Side-chain changes in a minibinder against a KhpB protein

The target was an RNA-binding protein KhpB N-terminal domain-containing protein from Nautiliaceae, and the sequence used may be one domain of it. The site was a largely helical surface with aromatic and aliphatic side chains bordered by polar ones. All structures and outcomes here come from a model, and remain plausible but untested predictions.

Target sequence: MRVEAKTLEDAYYEAAKKLNCSVTDLEVTIIQYPSRGLFGLFSKTAIIEVDDNIQRDIEDVIPEIKEQLKKLFEKSCFNLDTFEVYKYDEETVFIKIDGEDAALLIGKEGYRYNALNFMLYSWINQKYGFKVRLEIAEFLKTQEEMLRSFLAPFIEKVRERGYGKTKPFDGILAFIALEILREEFPDRYVAIKDRNGEKFVVIGEKHGNNSGNSDA

The starting binder had 63 residues and three helices: MKISEEDLEELIEAMIEFLQAIKNGKVTPESLEKILKKFMKALGPGDPESQKKIAKKILKFLR

Structure prediction before any mutation:
């Protein structure tokens, strides 16, 4: 992106304004220095080239992201008592939502969570260049904890027998179960099987102790 | 590369529409599909095939 102005100072401020960042965050190459010329004749403007792909410091954008999200939920009349936006790592913003209406954002089998997560990720990634982690009322954490507790007897059975097959799980639970069981049995065959739209996880020896090939 | 201010406003409006539908208990597969299409149109110049894949994944979770 090229910016032209009467002075370098003006060019820098115009570039920072256009990129919505601090002047100190600009990656600038000076193409033309300004000069007054001779009696105002042959004068030169300041021309700079600015890298417009600069990713802003995550700490500087978090307050802006939080304010935008506050307005979003206020305009939608959602009652939230926990609303946090903070740095998860150098590339990732963490958004935590809890409160009276937070459970409405999850929906049956997490469908609303998935839609909201997609929208927030797309918006924040497009505007600011950061990834997003979204937690609503500890939904993913709670699902994982419940599933680990539920799978504990099955895990013991597999440890004793060397193989096993879970009961069917709905949607996202099958994938969470797969992840848990792969952590517990890293040296075994662990795969999801699909039967009539129902998903379950099978565990066997890596040499195909299952009565058929599985796709995961 | 960068999303326009008009397109950004359309993204926010689609998200408001989504949240209002949830709050009012009026979320259907058809209404969410409309909202997601509006949202994806406002995302602009992404790869059309990638956008179709993302939309199909979200709609599968709704059905």
């Amino acid at each position: 992106m090229r910016v032209e102005a009467k002075t370098l100072e003006d060019a820098y401020y115009e570039a920072a304004k256009k990129l919505n960042c601090s002047v100190t965050d600009l990656e600038v190459t000076i193409i033309q220095y300004p000069s007054r010329g001779l009696f105002g004749l042959f004068s030169k403007t300041a021309i700079i080239e600015v890298d417009d792909n600069i990713q802003r410091d995550i700490e500087d954008v978090i307050p802006e992201i939080k304010e935008q999200l506050k307005k979003l939920f206020e305009k939608s009349c959602f009652n939230l008592d926990t609303f946090e936006v903070y740095k998860y790592d150098e590339e990732t913003v963490f958004i935590k939502i809890d409160g009276e209406d937070a459970a409405l954002l999850i929906g049956k089998e997490g469908y609303r969570y998935n839609a909201l997560n997609f929208m927030l990720y797309s918006w924040i990634n497009q505007k600011y260049g950061f990834k997003v982690r979204l937690e609503i009322a500890e939904f993913l954490k709670t699902q994982e904890e419940m599933l680990r507790s539920f799978l504990a007897p099955f895990i013991e059975k597999v440890r004793e027998r060397g193989y096993g097959k879970t009961k069917p799980f709905d949607g996202i639970l099958a994938f969470i179960a797969l992840e848990i069981l792969r952590e517990e049995f890293p040296d075994r065959y662990v795969a999801i099987k699909d039967r009539n739209g129902e998903k379950f996880v099978v565990i066997g020896e890596k040499h195909g102790n299952n009565s058929g090939n599985s796709d995961a | 590369m960068k999303i326009s201010e008009e397109d950004l406003e359309e993204l926010i409006e689609a998200m408001i529409e989504f949240l209002q539908a949830i709050k009012n208990g009026k979320v259907t597969p058809e209404s969410l599909e409309k909202i997601l299409k509006k949202f994806m149109k406002a995302l602009g110049p992404g790869d059309p095939e990638s956008q179709k894949k993302i939309a199909k994944k979200i709609l599968k979770f709704l059905r």

Each step was made on the working design, the best one up to that point, and compared with it.

The first step changed the binder's lysine 23, in the first helix, to tyrosine. Predicted binding was weaker. Lys23 had lain against the target's Phe78 and formed a salt bridge with Asp101, and the variant could not be placed reliably. Tyrosine has no positive charge to offer the aspartate, which probably mattered. Lysine stayed.

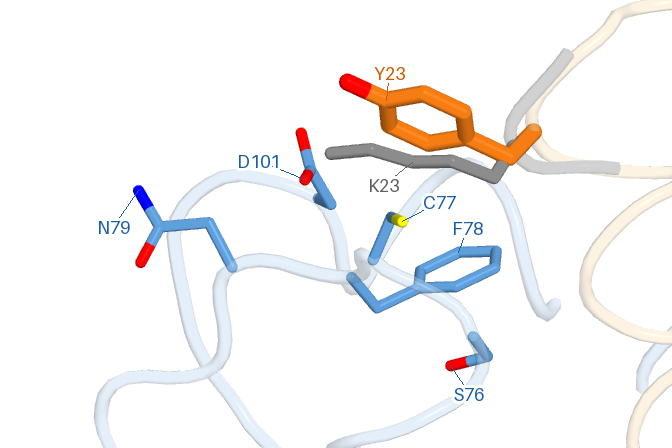
Lysine 23 to tyrosine near the target's Phe78 and Asp101, with the old side chain in gray, the new one in orange and target residues in blue. Only one of the repeated predictions is pictured each time, with dashes for its possible hydrogen bonds; the text goes by what most predictions agree on, which may be fewer bonds.

Next, methionine 15 went to phenylalanine, leucine 36 to tryptophan and isoleucine 58 to tyrosine, one in each helix. The variant was far less likely to bind, by the model, and was dropped. Met15 had touched the target's Leu72, Met119 and Trp123, Leu36 had touched Phe118 and Met119, and Ile58 had touched Phe118. No dependable arrangement emerged. The larger rings may have crowded the interface, though none can be blamed individually.

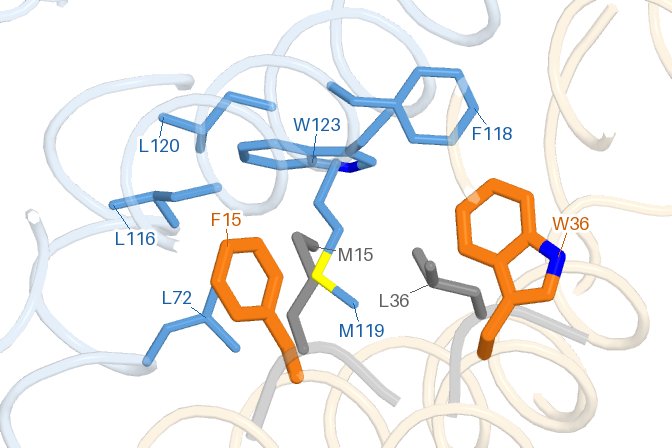
Methionine 15 to phenylalanine and leucine 36 to tryptophan, with the target's Leu72, Phe118, Met119 and Trp123.

Changing phenylalanine 61 to alanine, in the third helix, was expected to enhance affinity. The phenylalanine had rested on the target's Tyr111, whereas alanine sat against Arg112 and made a backbone hydrogen bond to it. The binder shifted, bringing its Lys57 onto Ala115 and Phe118 and its Ile58 onto Met119, while its Phe18, Leu36 and Phe39 gave up some packing. Removing the ring seems to have let this helix settle closer. This became the working design.

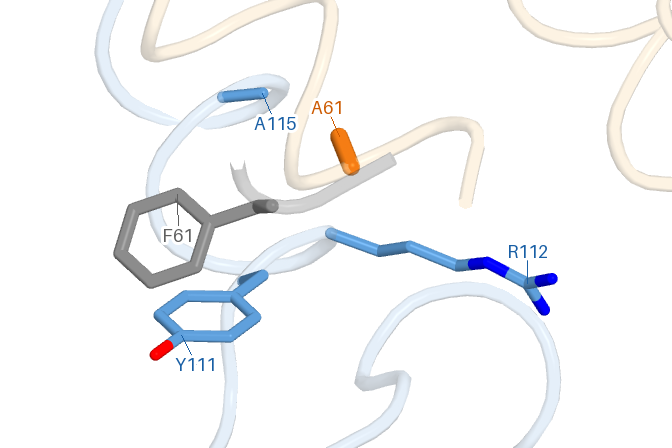
Phenylalanine 61 to alanine beside the target's Tyr111, Arg112 and Ala115, with the old binder laid onto the new pose.

With glutamine 20 changed to asparagine, the binder was predicted to bind much more weakly. From the first helix, Gln20 had hydrogen bonded to the backbone of the target's Lys75 and leaned on Ser76. The variant's position was uncertain. Asparagine has a shorter reach and is less suited to helices, and either could have contributed. It was not kept.

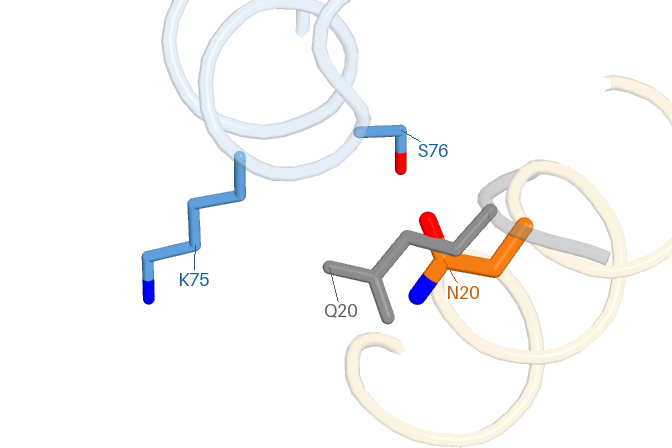
Glutamine 20 to asparagine, with the target's Lys75 and Ser76.

The following step changed isoleucine 16 to serine and isoleucine 22 to tyrosine, both in the first helix. Together they were predicted to be strongly deleterious and were discarded. Ile16 had covered the target's Leu72 and Lys75, and Ile22 had fitted among Phe78, Leu104 and Arg112. The model found no convincing complex. Serine removes hydrophobic surface and tyrosine adds bulk, so either might have spoiled the fit.

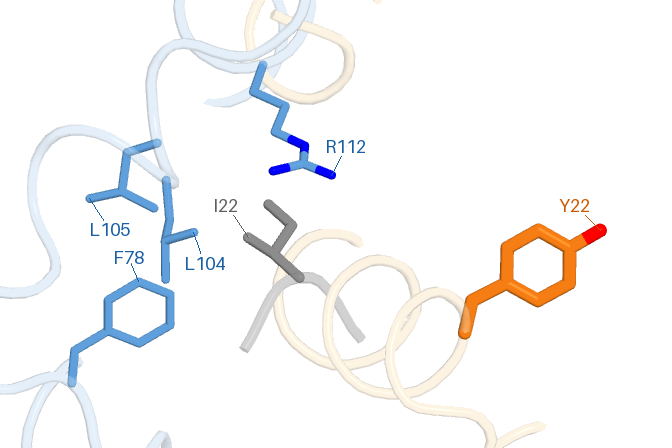
Isoleucine 22 to tyrosine among the target's Phe78, Leu104, Leu105 and Arg112, with the variant laid onto the earlier design's pose.

Leucine 11 to phenylalanine, together with lysine 57 to arginine, was expected to reduce affinity sharply. In the first helix Leu11 had met the target's Trp123, and in the third Lys57 had lain across Ala115 and Phe118. Both replacements are bulkier and may have fitted poorly, but with no trustworthy structure the cause stayed open. Neither was retained.

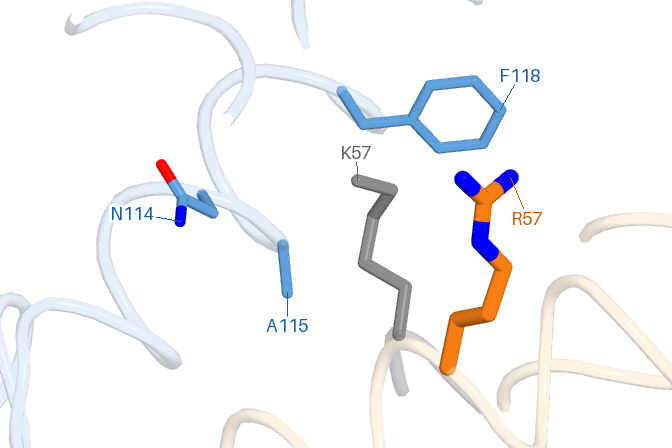
Lysine 57 to arginine near the target's Asn114, Ala115 and Phe118, with the variant laid onto the earlier design's pose.

Then methionine 1 and lysine 2, in the opening loop, each became asparagine, and glutamine 20 became leucine. Predicted binding was stronger, and all were carried forward. Met1 had only grazed the target's Gln126, while Asn1 formed a hydrogen bond with it, backbone to backbone. Position 2 remained peripheral. Leu20 kept the contact with Ser76, and the binder's Ile22 gained one with Leu105. The credit cannot be divided, but the hydrogen bond from position 20 to Lys75 was lost, so it was evidently dispensable here. Leucine suits a helix well, which may distinguish it from the asparagine tried earlier.

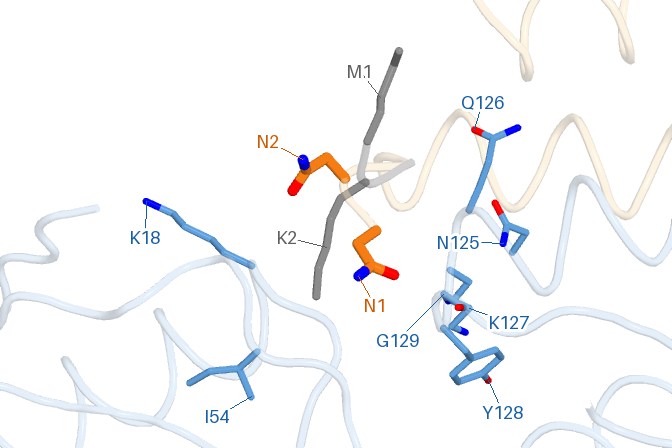
Methionine 1 and lysine 2 to asparagine near the target's Lys18, Gln126 and Lys127, with the old binder laid onto the new pose.

Isoleucine 12 to leucine, in the first helix, was predicted to be neutral. Ile12 had brushed the target's Gln68, Leu72 and Trp123. Leucine pressed more firmly on Trp123, but the binder's Met15 lost that ring and its Ile22 lost Leu105. The changes may have cancelled out, and isoleucine remained.

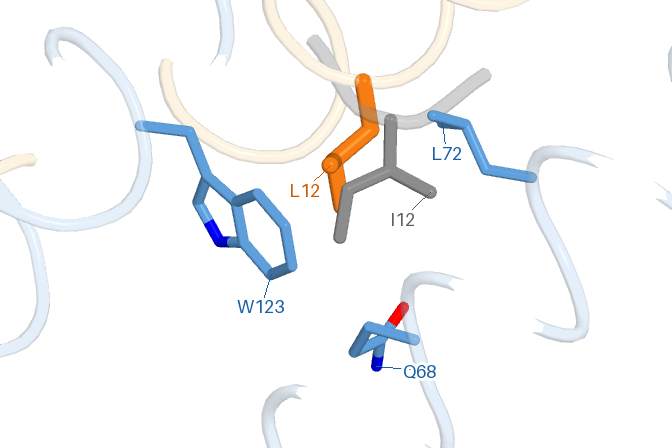
Isoleucine 12 to leucine, with the target's Gln68, Leu72 and Trp123.

Changing isoleucine 3 to leucine, in the opening loop, left predicted binding about the same. Both isomers lay against the target's Gln126, suggesting that their branching mattered little. The binder's Phe18 slipped off Leu116 and its Ile22 off Leu105 at no apparent cost. The working design was unchanged.

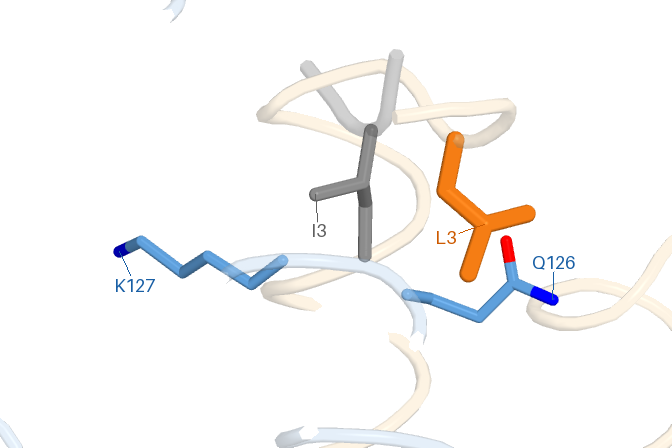
Isoleucine 3 to leucine, with the target's Gln126 and Lys127.

When isoleucine 3 to leucine was paired with lysine 23 to tyrosine, the binder was predicted to bind far more weakly. Leu3 still touched the target's Gln126. Tyr23 lay on Cys77 and Phe78, but lacked the lysine's salt bridge to Asp101 and its hydrogen bond to the Cys77 backbone. The binder moved, gaining some contacts but pulling its Leu8 off Lys127 and its Leu11 off Trp123. Since Leu3 alone had been neutral, tyrosine was the likely cause. The pair was rejected.

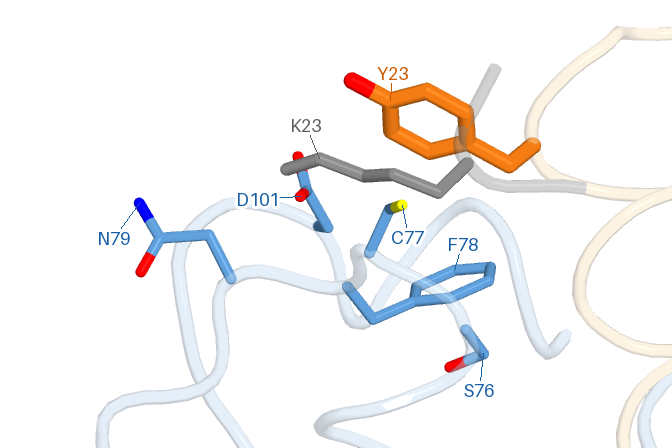
Lysine 23 to tyrosine, with the target's Cys77, Phe78 and Asp101.

Asparagine 1 to alanine was expected to have little effect on affinity. The backbone hydrogen bond to the target's Gln126 faded to a slight touch, while the binder's Leu11 gained Ser122 and its Ile22 lost Leu105. That terminal bond therefore seemed to contribute little by itself. Asparagine stayed.

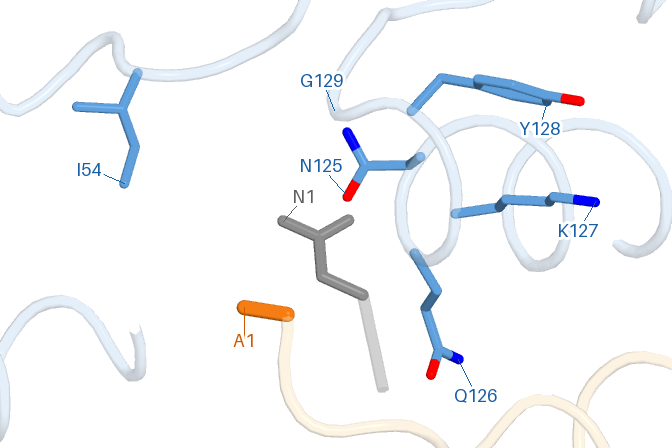
Asparagine 1 to alanine, with the target's Asn125, Gln126 and Lys127.

Asparagine 2 to aspartate was predicted to be neutral and was not adopted. Asn2 had only skimmed the target's Lys18 and Gln126, and aspartate held no lasting contact. Its negative charge found no steady partner in that lysine, perhaps because the chain end was mobile.

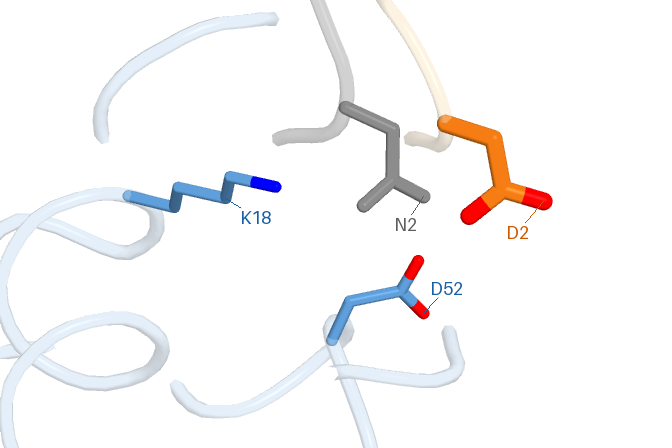
Asparagine 2 to aspartate, with the target's Lys18 and Asp52.

The next step changed leucine 11 to methionine, phenylalanine 18 to lysine and phenylalanine 39 to methionine. By the model, this binder was much less likely to bind. Leu11 had contacted the target's Trp123, Phe18 had covered Ala115, Leu116 and Met119, and Phe39, in the second helix, had met Phe118 and Met119. The variant had no well-defined placement. Burying a charge at position 18 is a plausible cause, though it was never tested alone. All were set aside.

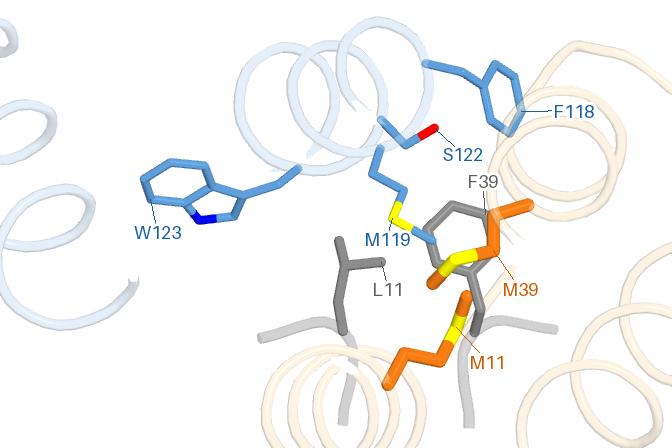
Phenylalanine 39 and leucine 11 to methionine near the target's Phe118, Met119 and Trp123, with the variant laid onto the earlier design's pose.

Lysine 57 to methionine was predicted to be beneficial. Methionine kept the lysine's contacts with the target's Ala115 and Phe118 and added Asn114, although the binder's Phe18 lost Leu116 and its Ile22 lost Leu105. Lysine had made no salt bridge here, so a similarly slender but uncharged side chain probably suited the nonpolar patch better. The substitution entered the working design.

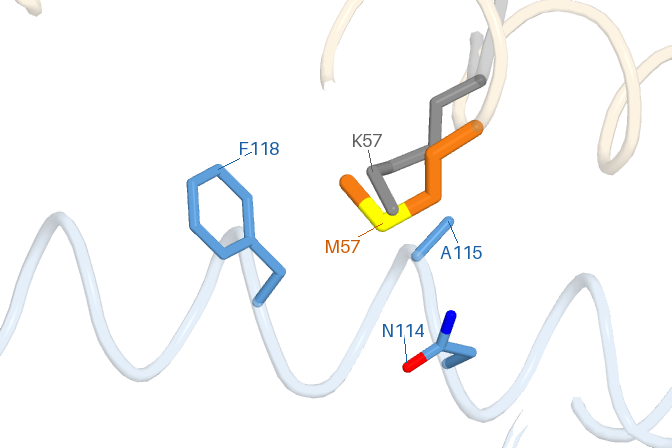
Lysine 57 to methionine, with the target's Asn114, Ala115 and Phe118.

Alanine 61 to glutamate was expected to reduce affinity. Alanine's packing and backbone hydrogen bond with the target's Arg112 disappeared, and glutamate formed no stable contact, despite its opposite charge. The binder shifted, its Met57 leaving Asn114 and Ala115 as its Phe18 and Leu36 regained earlier contacts. Like the original phenylalanine, glutamate may have been too large for a close approach. Alanine was retained.

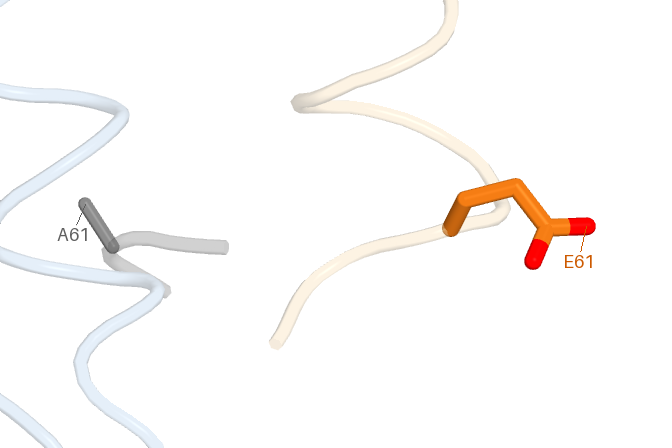
Alanine 61 to glutamate, with the old binder laid onto the new pose and no target residue close enough to be drawn.

After serine 31 in the second helix went to aspartate and glutamine 51 in the third to isoleucine, predicted binding was weaker. Neither position engaged the target steadily before or after, and the binder's Phe18 regained Leu116, so the contacts do not explain the result. Neither substitution was kept.

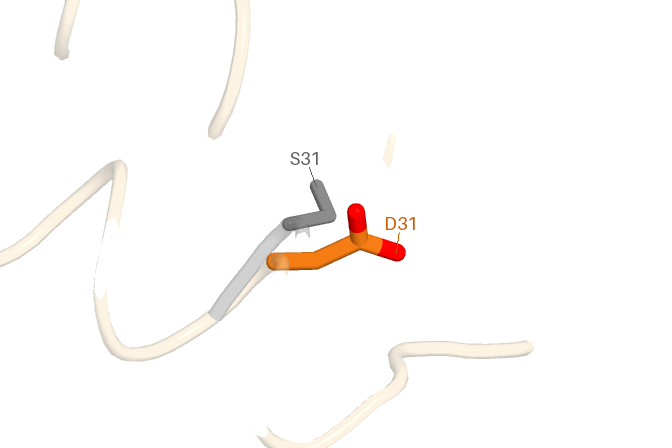
Serine 31 to aspartate, with no target residue close enough to be drawn.

Asparagine 1 to proline, lysine 23 to proline and alanine 61 to threonine were together predicted to be highly deleterious, and were abandoned. Asn1 was by then scarcely touching the target's Gln126, but Lys23 had held Cys77, Phe78 and Asp101, and Ala61 had held Arg112. The model could not settle on a complex. Proline at 23 removes the charge and tends to disrupt a helix, while threonine adds bulk at 61, but their effects cannot be separated.

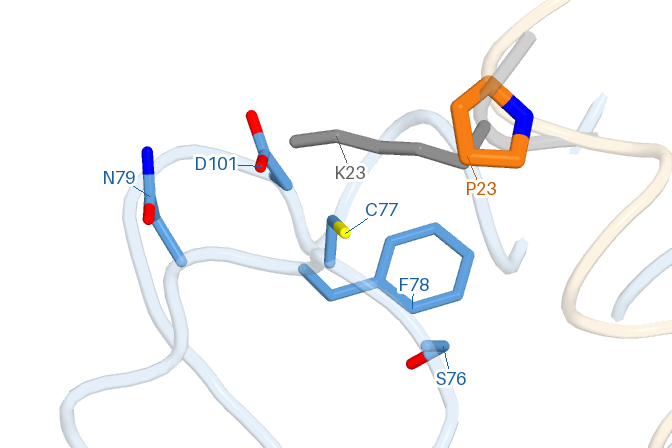
Lysine 23 to proline, with the target's Cys77, Phe78 and Asp101.

With isoleucine 3 changed to leucine and leucine 8 to glutamate, the binder was predicted to bind more tightly. Leu8, in the first helix, had simply rested on the target's Lys127. Glutamate kept that contact, added a salt bridge to it, and both touched and hydrogen bonded to Trp123. Leu3 reached Lys127 as well as Gln126, and the binder's Asn1 and Asn2 made backbone hydrogen bonds to Lys127 and Gln126, respectively. Glutamate probably drove the gain, since Leu3 had been neutral in an earlier design, but it was not tested alone. Both were kept.

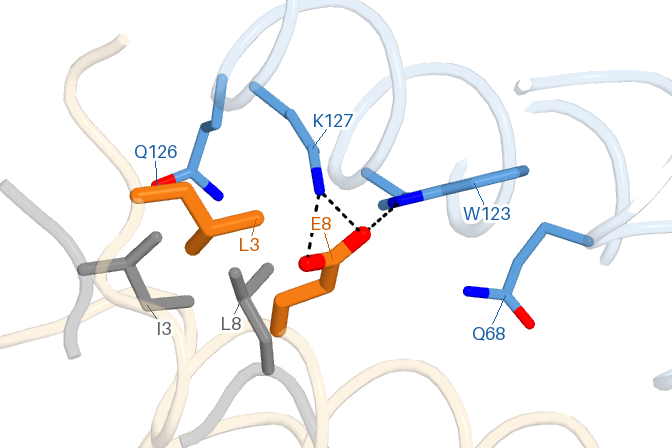
Leucine 8 to glutamate and isoleucine 3 to leucine, with the target's Trp123, Gln126 and Lys127.

That design was the best overall, with a confidently modelled interface and predicted binding far stronger than at the start. It carried Asn1, Asn2, Leu3, Glu8, Leu20, Met57 and Ala61.

Final sequence: NNLSEEDEEELIEAMIEFLLAIKNGKVTPESLEKILKKFMKALGPGDPESQKKIAKMILKALR

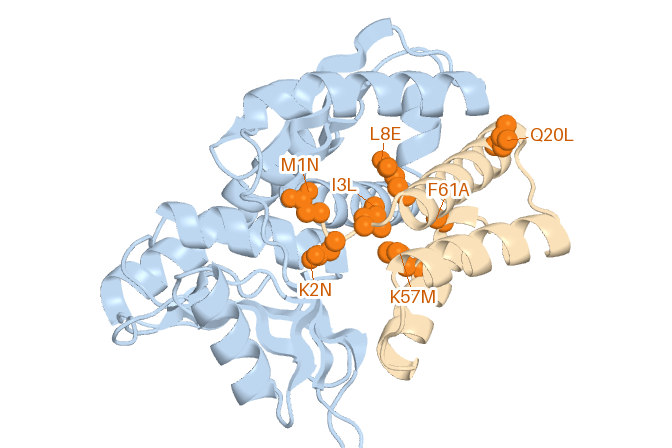
The whole final complex, with the target in pale blue, the binder in pale orange and side chains that differ from the start as orange spheres.

For this target, the predictions favor a hydrophobic center flanked by matched charges. The binder's Leu11, Met15, Ile16, Phe18, Leu19 and Ile22 covered the target's Leu72, Phe78, Leu104, Met119 and Trp123, while its Phe39, Ile54 and Met57 met Phe118. At the edges, the model preferred lysine at binder position 23, facing Asp101, and glutamate at 8, facing Lys127 and Trp123. It also favored a slim nonpolar side chain at 57 and a small one at 61, and accepted leucine at 20. Positions 1, 2, 3 and 12 tolerated the modest single changes tried.

The predictions argue against tyrosine at 23, asparagine at 20, and phenylalanine or glutamate at 61. They also caution against larger rings or polar residues in the hydrophobic center and proline within the first helix, although that evidence came only from combined substitutions.